The target is a type II toxin-antitoxin system RelE/ParE family toxin from Phyllobacteriaceae.

Target sequence: MRDVVWSDEALDDFDSAIYFVAKDSKRSADLIADRIERAVDFLADMPTGRLGRVHGTYERVVQKTPYIIAYTLSDAAVRIVRIIHSARDWPEGEWPAE

Starting nanobody, numbered sequentially rather than by an antibody scheme: QVQLVESGGGMVQPGGSLRLSCAASGFTFEDSDLSWVRRAPGKGPEWVSTIFDDEDFINYADSVKGRFTISRDNAKNTLYLQMNSLKPEDTALYYCAALLPDETRLHWGQGTQVTVSS

Structure prediction before any mutation:
């Protein structure tokens, strides 16, 4: 089982996501935090994500949330690089053609 | 095939209301997170609202909070956006977007135009 390593950017992403959801519902913020944490722990055991938008990364949707974990792998670790809101945090190439 | 078709756009005066609909097909609607995103002329995309597959989890952009209400009807495979107290800055092409289970990219509709002008 790999160690989990959070980048500073991913920790900031996580905190921002939770604070954002908490503005509308503290219950929802708690559930989303739990789902993200469980999804991260699962990646340490079974890193089953898709190839990511950024070269050298993988992505995994956090089930029942609009959030996506972007991560890298080594033999020893899963490095959590970003926590992305699928609809708010758009890479330039994801926008539909006009 | 995944299909999202928006409707209900149009022209309205400031302070007016519109209700947008997004008819969905070709996927398990009830298991998907759904969003509204808008694009004003000459600007990039702006997220408006998301409703999770569990209808208890709804979020809004600060710019629309208190004026817009997102909802979904899983029996009809339809996403809605009730827009009240419309302002000229709400003028945009409004897109429906779906995040399917086990996917990391959104599926998009074609958009419906909302124009708010006096």
């Amino acid at each position: 089982m790999r160690d989990v390593v959070w980048s500073d950017e991913a920790l900031d992403d996580f905190d921002s996501a939770i604070y954002f959801v908490a503005k509308d519902s503290k219950r929802s913020a708690d559930l989303i935090a739990d789902r993200i944490e469980r999804a991260v722990d699962f990646l340490a055991d079974m890193p089953t994500g898709r190839l990511g938008r950024v070269h050298g990364t993988y992505e995994r949707v956090v089930q029942k949330t609009p959030y996506i974990i972007a991560y890298t792998l080594s033999d020893a670790a899963v490095r959590i690089v970003r926590i992305i809101h699928s609809a708010r945090d758009w890479p330039e190439g994801e926008w539909p053609a006009e | 095939q995944v299909q999202l078709v928006e409707s209900g756009g149009g022209m309205v005066q400031p302070g007016g209301s519109l209700r947008l609909s997004c008819a969905a097909s070709g996927f398990t609607f009830e298991d998907s997170d759904l969003s509204w995103v808008r694009r004003a002329p000459g600007k990039g995309p702006e997220w408006v609202s998301t409703i999770f597959d569990d209808e208890d989890f709804i979020n809004y952009a600060d710019s629309v909070k208190g004026r817009f209400t997102i909802s979904r009807d899983n029996a009809k495979n339809t996403l809605y956006l009730q827009m009240n107290s419309l302002k000229p800055e709400d003028t945009a092409l409004y897109y429906c977007a779906a995040l399917l289970p086990d996917e990391t990219r959104l599926h998009w509709g074609q958009g419906t135009q909302v124009t708010v002008s006096s």

All structures and binding outcomes here are computational predictions, not measurements.

## Mutant 1: D33H/T50K

The predicted effect of D33H/T50K, or D33->H/T50->K, on binding is detrimental compared with the starting design. Originally, D33 in CDR1 only grazes the target's K64, T65 and P66, while T50 in CDR2 rests against target P66 and H85. The mutant cannot be placed reliably, so its contacts are unknown. Larger side chains may crowd the area around target P66, though either mutation could be responsible.

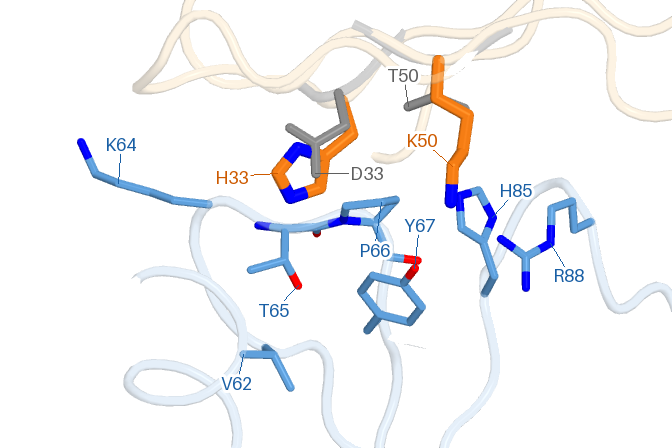
D33->H/T50->K laid onto the starting pose near target K64, P66 and H85, with old side chains in gray, new ones in orange and target residues in blue. Dashes in these pictures mark polar contacts in a single prediction; the text goes by what most predictions agree on, which may be fewer bonds.

## Mutant 2: D53->Y

D53->Y is predicted to be an affinity-reducing change, so the starting design stays. The aspartate in CDR2 lies against the target's K64, and with tyrosine there the binding arrangement becomes uncertain. A large aromatic ring may be hard to accommodate beside this target loop.

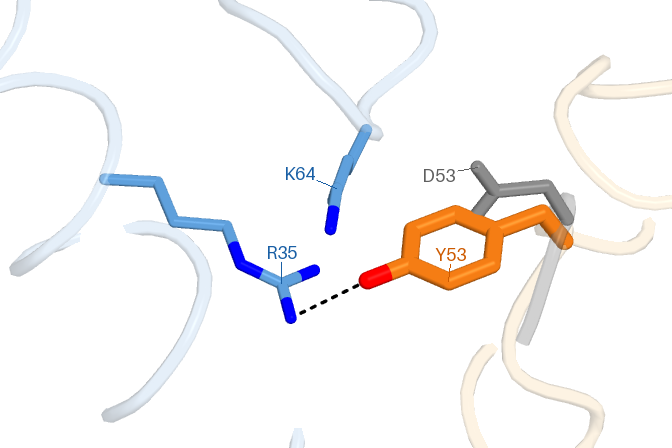
D53->Y beside target R35 and K64.

## Mutant 3: D33->S/D54->L

After D33->S/D54->L, the binder is expected to hold the target far more tightly than the starting design does. In CDR1, S33 settles against target P66, which the aspartate only brushed. Position 54 in CDR2 makes no lasting contact as either residue. Elsewhere, binder L99 gains target I68, and binder W47 loses target H85.

A small, neutral serine plausibly suits the proline better than a carboxylate, which is costly to strip of water, but its share of the gain cannot be separated from the leucine's. Both mutations are carried forward.

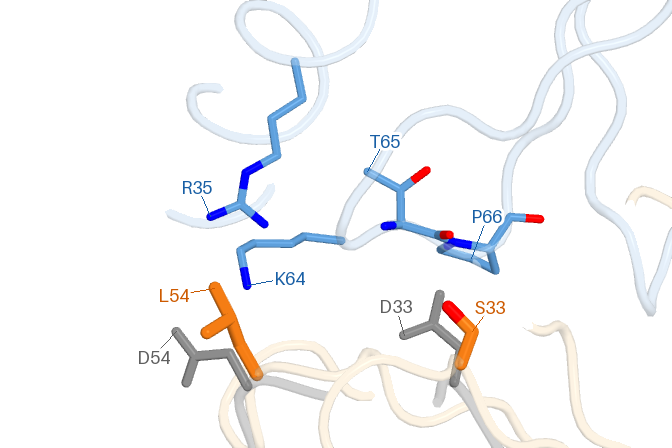
D33->S/D54->L with target R35, K64, T65 and P66.

## Mutant 4: L99->Y

For L99->Y, predicted binding is much lower than for the best design so far. L99 in CDR3 sits in a mostly nonpolar patch formed by target V61, P66, I68 and S86. No dependable pose emerges for the tyrosine mutant. The patch probably fits a branched aliphatic side chain, with little room for a rigid ring and its hydroxyl.

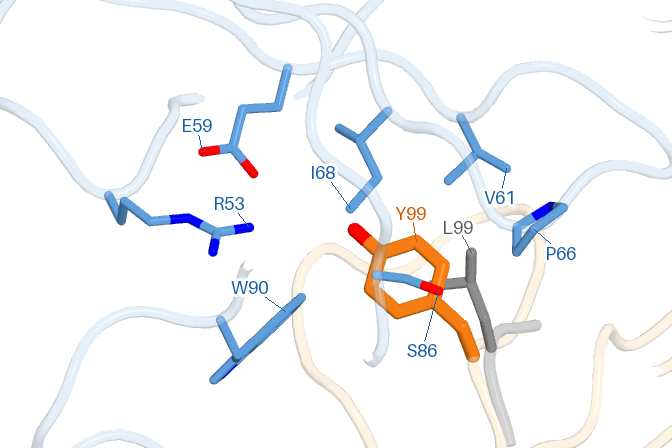
L99->Y among target V61, P66, I68 and S86.

## Mutant 5: S35->V/L54->W

The computed effect of S35->V/L54->W on binding is strongly detrimental. In CDR1, valine presses against target A87, which serine hardly reached, while position 54 in CDR2 still has no stable partner. Binder D56 gains a backbone hydrogen bond to target S28, and binder T50 loses target H85. These modest shifts do not explain so large a drop.

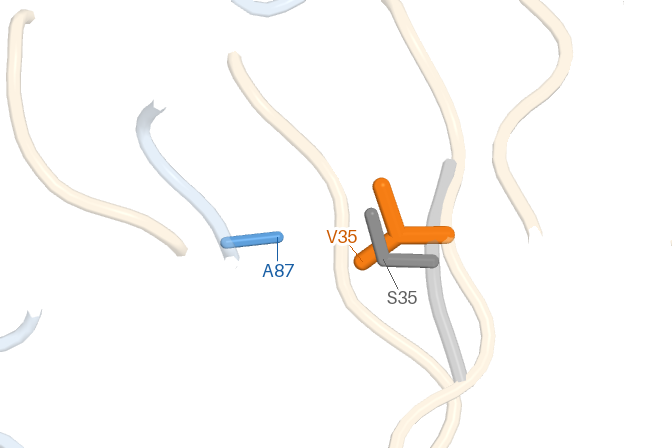
S35->V next to target A87.

## Mutant 6: F57->M/L106->Y

In the modelled complex, F57->M/L106->Y sharply reduces affinity. F57 in CDR2 lies along a target helix, touching S28, L31, I32 and R35, and L106 in CDR3 covers target S86 and A87. Where the mutant sits is unclear. Flexible methionine may be a poor substitute for a flat ring on the helix, tyrosine may be too large at 106, or both.

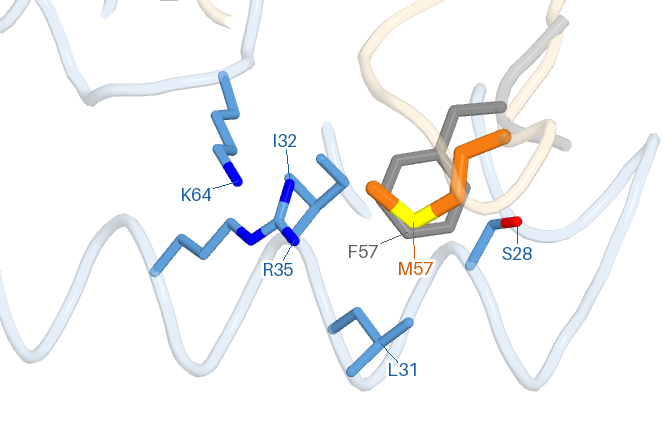
F57->M with target S28, L31, I32 and R35.

## Mutant 7: S33->L/E103->W

After S33->L/E103->W, the binder is predicted to hold on far more loosely than the best design so far. S33 fits against target P66, while E103 in CDR3 skims target R50 and V61. Both replacements add bulk, and the resulting pose is too uncertain to read. Crowding at the proline is one possible cause, but the tryptophan may contribute too.

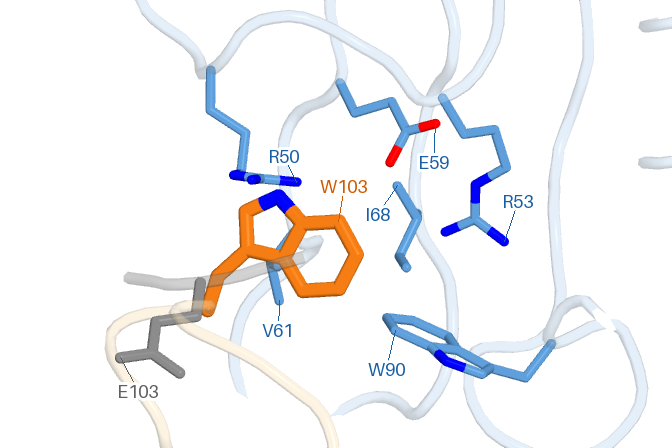
E103->W near target R50, R53, E59 and V61.

## Mutant 8: I58->W/L106->Y

For I58->W/L106->Y, computed binding is much lower. I58 in CDR2 is peripheral, just reaching target D24, whereas L106 sits directly on target S86 and A87. This mutant also lacks a trustworthy pose. L106->Y has now appeared in two large losses, which casts suspicion on it, although it is paired with another mutation each time.

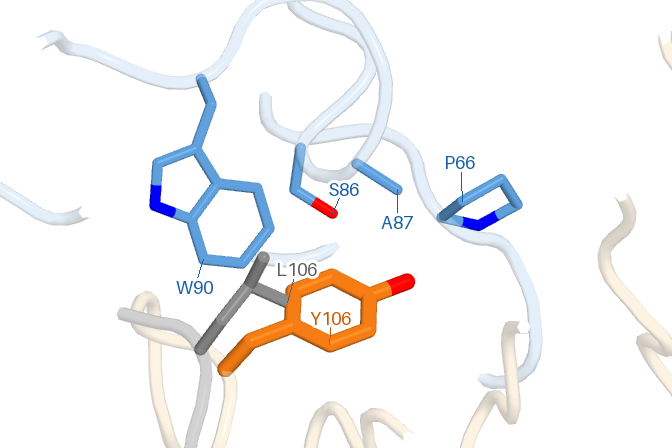
L106->Y beside target S86, A87 and W90.

## Mutant 9: L99->Q

The effect of L99->Q on predicted binding is unfavorable. Glutamine keeps contact with target V61 and S86 and adds a hydrogen bond to S86, but gives up leucine's packing against target P66 and I68. The new bond apparently does not repay the lost nonpolar contact. Together with the tyrosine result, this suggests that the site favors both leucine's shape and its hydrophobicity.

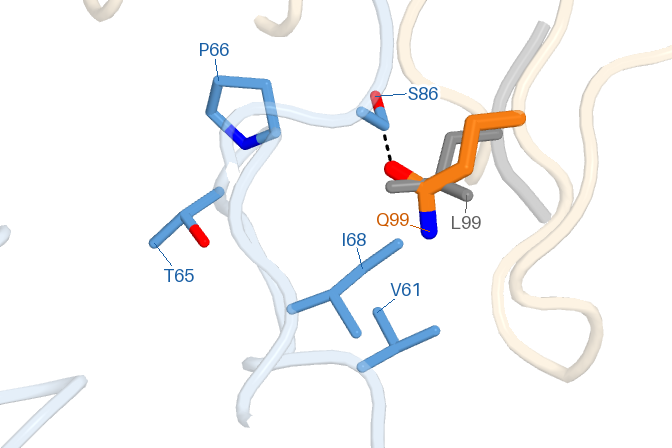
L99->Q with target V61, P66, I68 and S86.

## Mutant 10: D31->G/P101->W

D31->G/P101->W is modelled as an affinity-reducing change. Position 31 in CDR1 has no persistent target contact before or after. In CDR3, the backbone hydrogen bond from P101 to target Q63 gives way to tryptophan packing against the same residue, and binder R39 gains a hydrogen bond to the backbone of target P96. Removing a proline and adding a glycine can each loosen a loop, which may add to the cost of the lost bond.

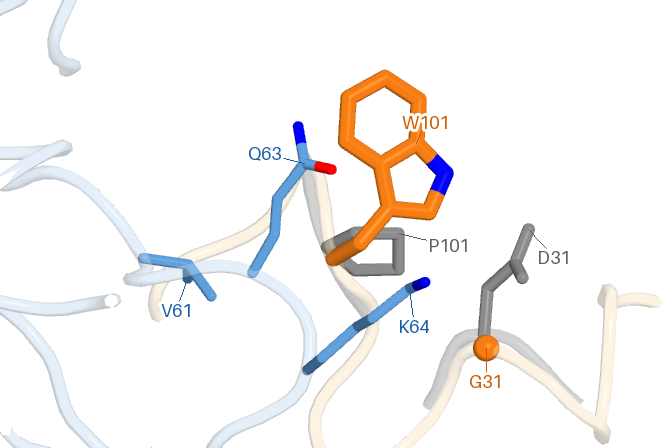
D31->G/P101->W with target V61, Q63 and K64.

## Mutant 11: D53->W/D102->S

After D53->W/D102->S, the binder's predicted grip is looser than that of the best design so far. In that design D53 has no regular partner, and tryptophan now reaches target K64. In CDR3, however, D102's backbone hydrogen bond to target R50 fades to a glancing contact with serine. Binder F57 also picks up target R27. The loss could reflect bulk at 53, weaker anchoring of CDR3, or both.

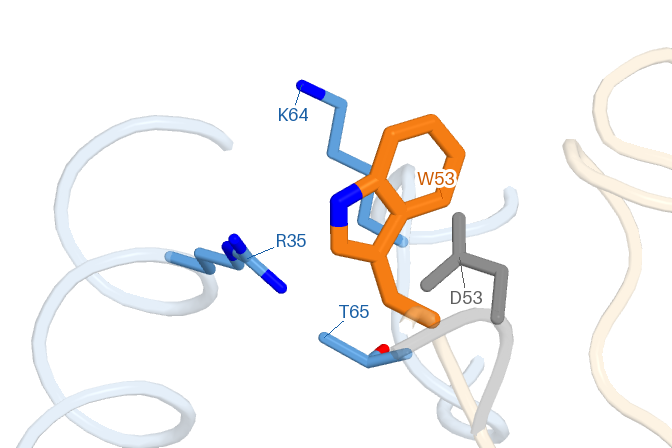
D53->W near target R35, K64 and T65.

## Mutant 12: D53->A

For D53->A, predicted binding is higher. Where aspartate made no lasting contact, alanine nestles against target K64 and forms a backbone-to-backbone hydrogen bond with it. Its CDR2 neighbors engage too: F52 adds target T65 and Y67, and L54 reaches target R35. In exchange, binder F57 loses target L31, and binder N59 loses its hydrogen bond to target D24.

A small side chain seems to let the two backbones approach closely. D53->A joins D33->S/D54->L in the best design so far.

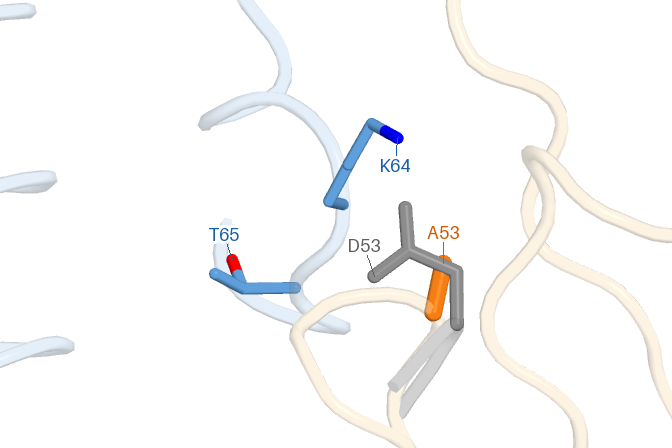
D53->A beside target K64 and T65.

## Mutant 13: S35->F/R105->Q

The modelled effect of S35->F/R105->Q on binding is detrimental. Phenylalanine extends position 35 from a faint touch on target A87 to packing against target P66, H85 and A87. In CDR3, R105 lies against the like-charged target R53 but forms salt bridges with target E59 and E94. Glutamine keeps only E94, through packing and a hydrogen bond.

Binder W108 also gains a hydrogen bond to that glutamate's backbone, and binder N59 loses target F20. The salt bridges may outweigh the repulsion, or the ring at 35 may fit poorly.

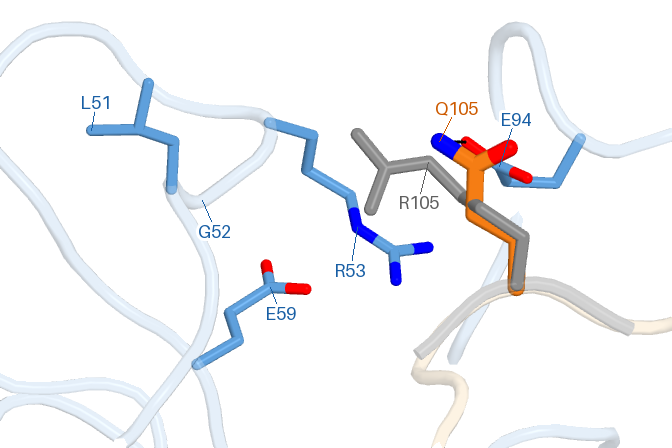
R105->Q with target R53, E59 and E94.

## Mutant 14: T50->H/E103->Q

T50->H/E103->Q is predicted to reduce affinity greatly. Histidine hydrogen-bonds to target H85 but loses threonine's contact with target P66. Q103, like the glutamate, only grazes target R50 and V61. Binder F57 shifts from target V21, D24 and S25 toward L31, and binder N59 regains its bond to target D24. The larger residue at 50 may be displacing CDR2, though the lost charge at 103 cannot be excluded.

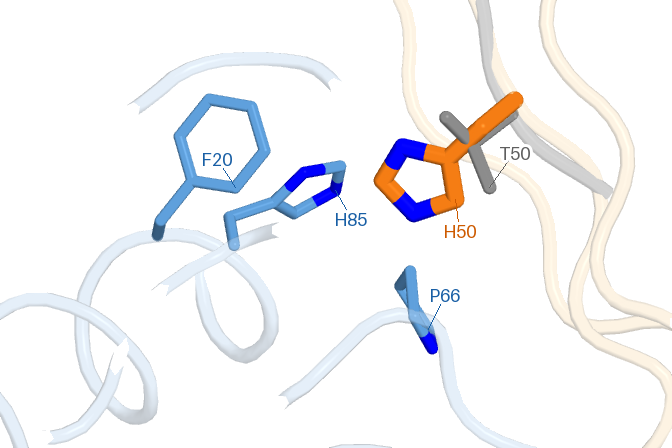
T50->H among target F20, P66 and H85.

## Mutant 15: F52->Y/E103->Y

After F52->Y/E103->Y, the binder is expected to hold the target more tightly than the best design so far does. Y52 in CDR2 retains the ring's packing against target I32, T65, P66 and Y67, and adds a hydrogen bond to Y67. Y103 in CDR3 lies against target R50, which glutamate scarcely touched, while binder N59 loses target F20.

Both changes make chemical sense: one adds a hydroxyl to a ring that already fits, and the other offers arginine an aromatic face. Either could drive the gain, and both are carried forward.

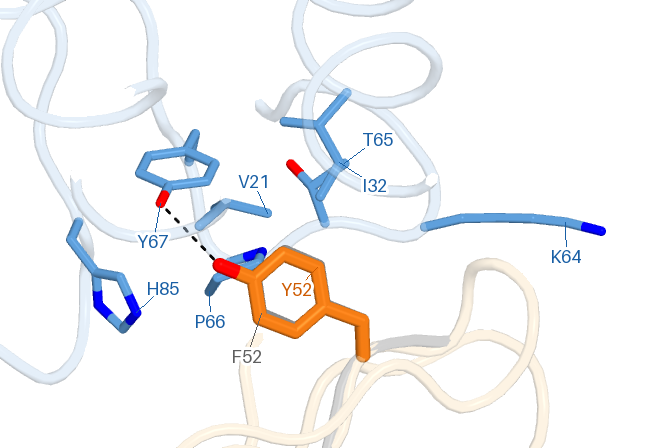
F52->Y with target I32, T65, P66 and Y67.

## Mutant 16: A53->W

For A53->W, computed binding is far lower. Tryptophan still touches target K64, but alanine's backbone hydrogen bond is gone. Binder Y52 loses both its bond and its packing with target Y67, and binder L54 leaves target L31. Binder T50, F57 and N59 regain target H85, L31 and F20, respectively, without rescuing the result. The bulky ring probably pushes this stretch of CDR2 out of place.

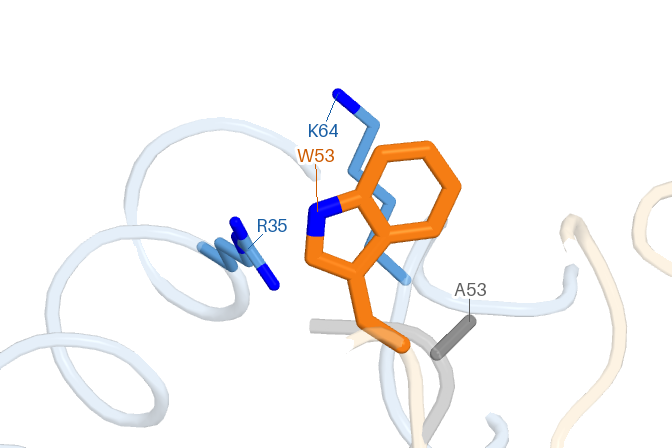
A53->W beside target R35 and K64.

## Mutant 17: A53->D

The predicted effect of A53->D on binding is strongly detrimental. Aspartate forms a salt bridge with target R35 and stays against target K64, and binder D56 gains a salt bridge with target R27. Yet the backbone bond to K64 disappears, as do the hydrogen bonds from binder S33 to target T65 and from binder Y52 to target Y67. Binder L54 also loses target L31. A close fit along this loop appears to matter more than added charge pairs.

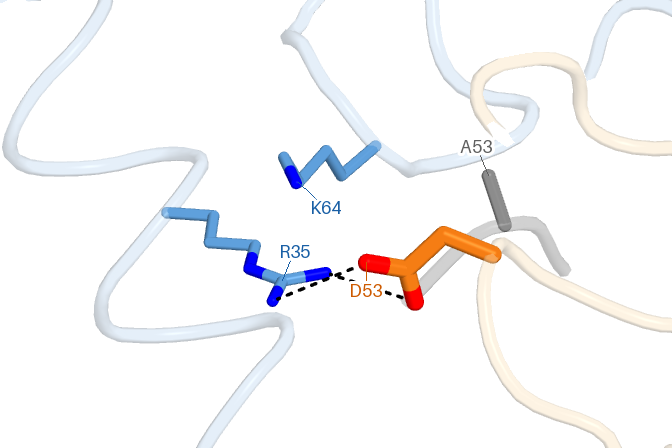
A53->D beside target R35 and K64.

## Mutant 18: Y52->M/L106->F

Y52->M/L106->F is computed to be a strongly affinity-reducing change. Methionine keeps target I32 and P66 but loses T65 and Y67, including the hydrogen bond. F106 covers target S86 and A87 as leucine did, while nearby binder T104 loses target R60 and I68. Binder L54 and E55 gain target I32 and L31, respectively. Losing the ring at 52 is a plausible cause, and adding one at 106 may also disturb CDR3.

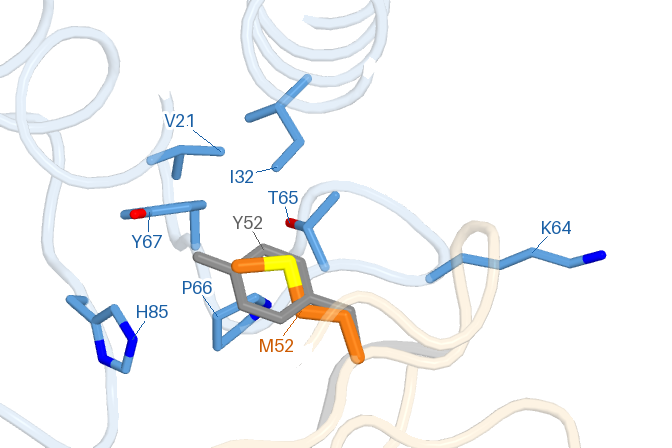
Y52->M with target I32, T65, P66 and Y67.

## Mutant 19: S33->R/Y103->R

After S33->R/Y103->R, the binder's predicted hold is far looser than that of the best design so far. S33 hydrogen-bonds to the backbone of target T65 and touches target P66, while Y103 rests on target R50. The mutant has no well-defined placement. Arginine is probably too long for the snug site at 33, and at 103 it could repel target R50.

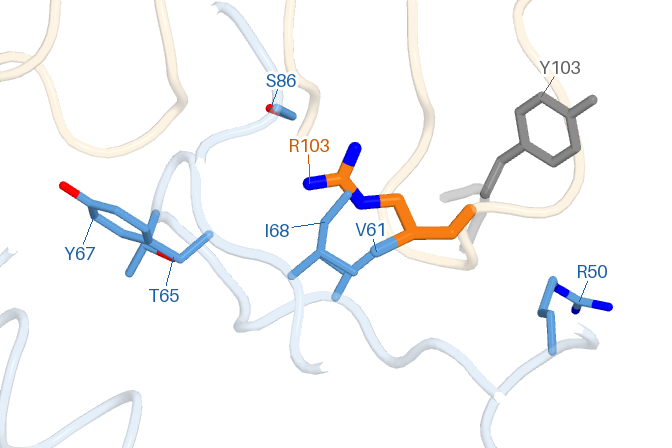
Y103->R near target R50, V61 and I68.

## What this target wants

The best design overall is mutant 15, which carries D33->S/F52->Y/D53->A/D54->L/E103->Y. It has a confidently modelled interface and is predicted to bind far better than the starting design.

Final sequence: QVQLVESGGGMVQPGGSLRLSCAASGFTFEDSSLSWVRRAPGKGPEWVSTIYALEDFINYADSVKGRFTISRDNAKNTLYLQMNSLKPEDTALYYCAALLPDYTRLHWGQGTQVTVSS

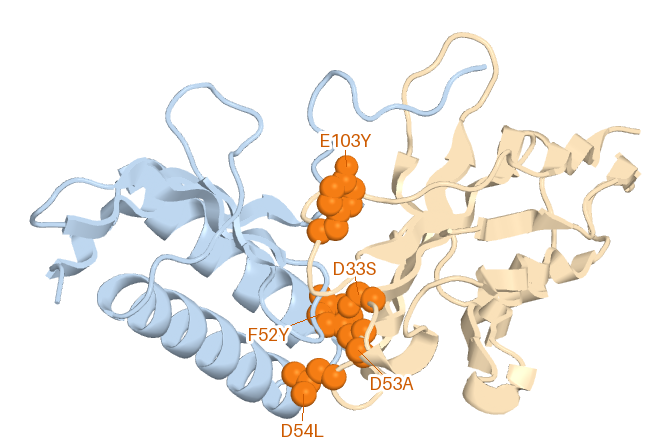
The whole final complex, with the target in pale blue, the binder in pale orange and side chains that differ from the start as orange spheres.

The predictions favor a close fit around the target's K64 to Y67 stretch. That means small, neutral side chains at binder positions 33 and 53, where serine and alanine permit hydrogen bonds to the target backbone, and a tyrosine at 52 that both packs and hydrogen-bonds. Compact T50 sits on target P66, while hydrophobic L54 and F57 extend the interface across the neighboring helical surface.

In CDR3, the favored residues are leucine at 99 for the nonpolar patch around target V61, P66 and I68, and leucine at 106 for target S86 and A87. Binder P101, D102 and T104 supply backbone hydrogen bonds, Y103 meets target R50, and arginine stays at 105. The framework contributes too, with W47 on target F20, A87 and R88, P45 on target W95, and Y95 and W108 on target P96.

The clearest things to avoid are aromatic bulk or aspartate at 53, and tyrosine or glutamine at 99. Larger residues at 33, 35, 50 and 106 also fare poorly, though that evidence comes only from paired mutations. An extra salt bridge or hydrogen bond is not expected to help when it costs the close packing already in place.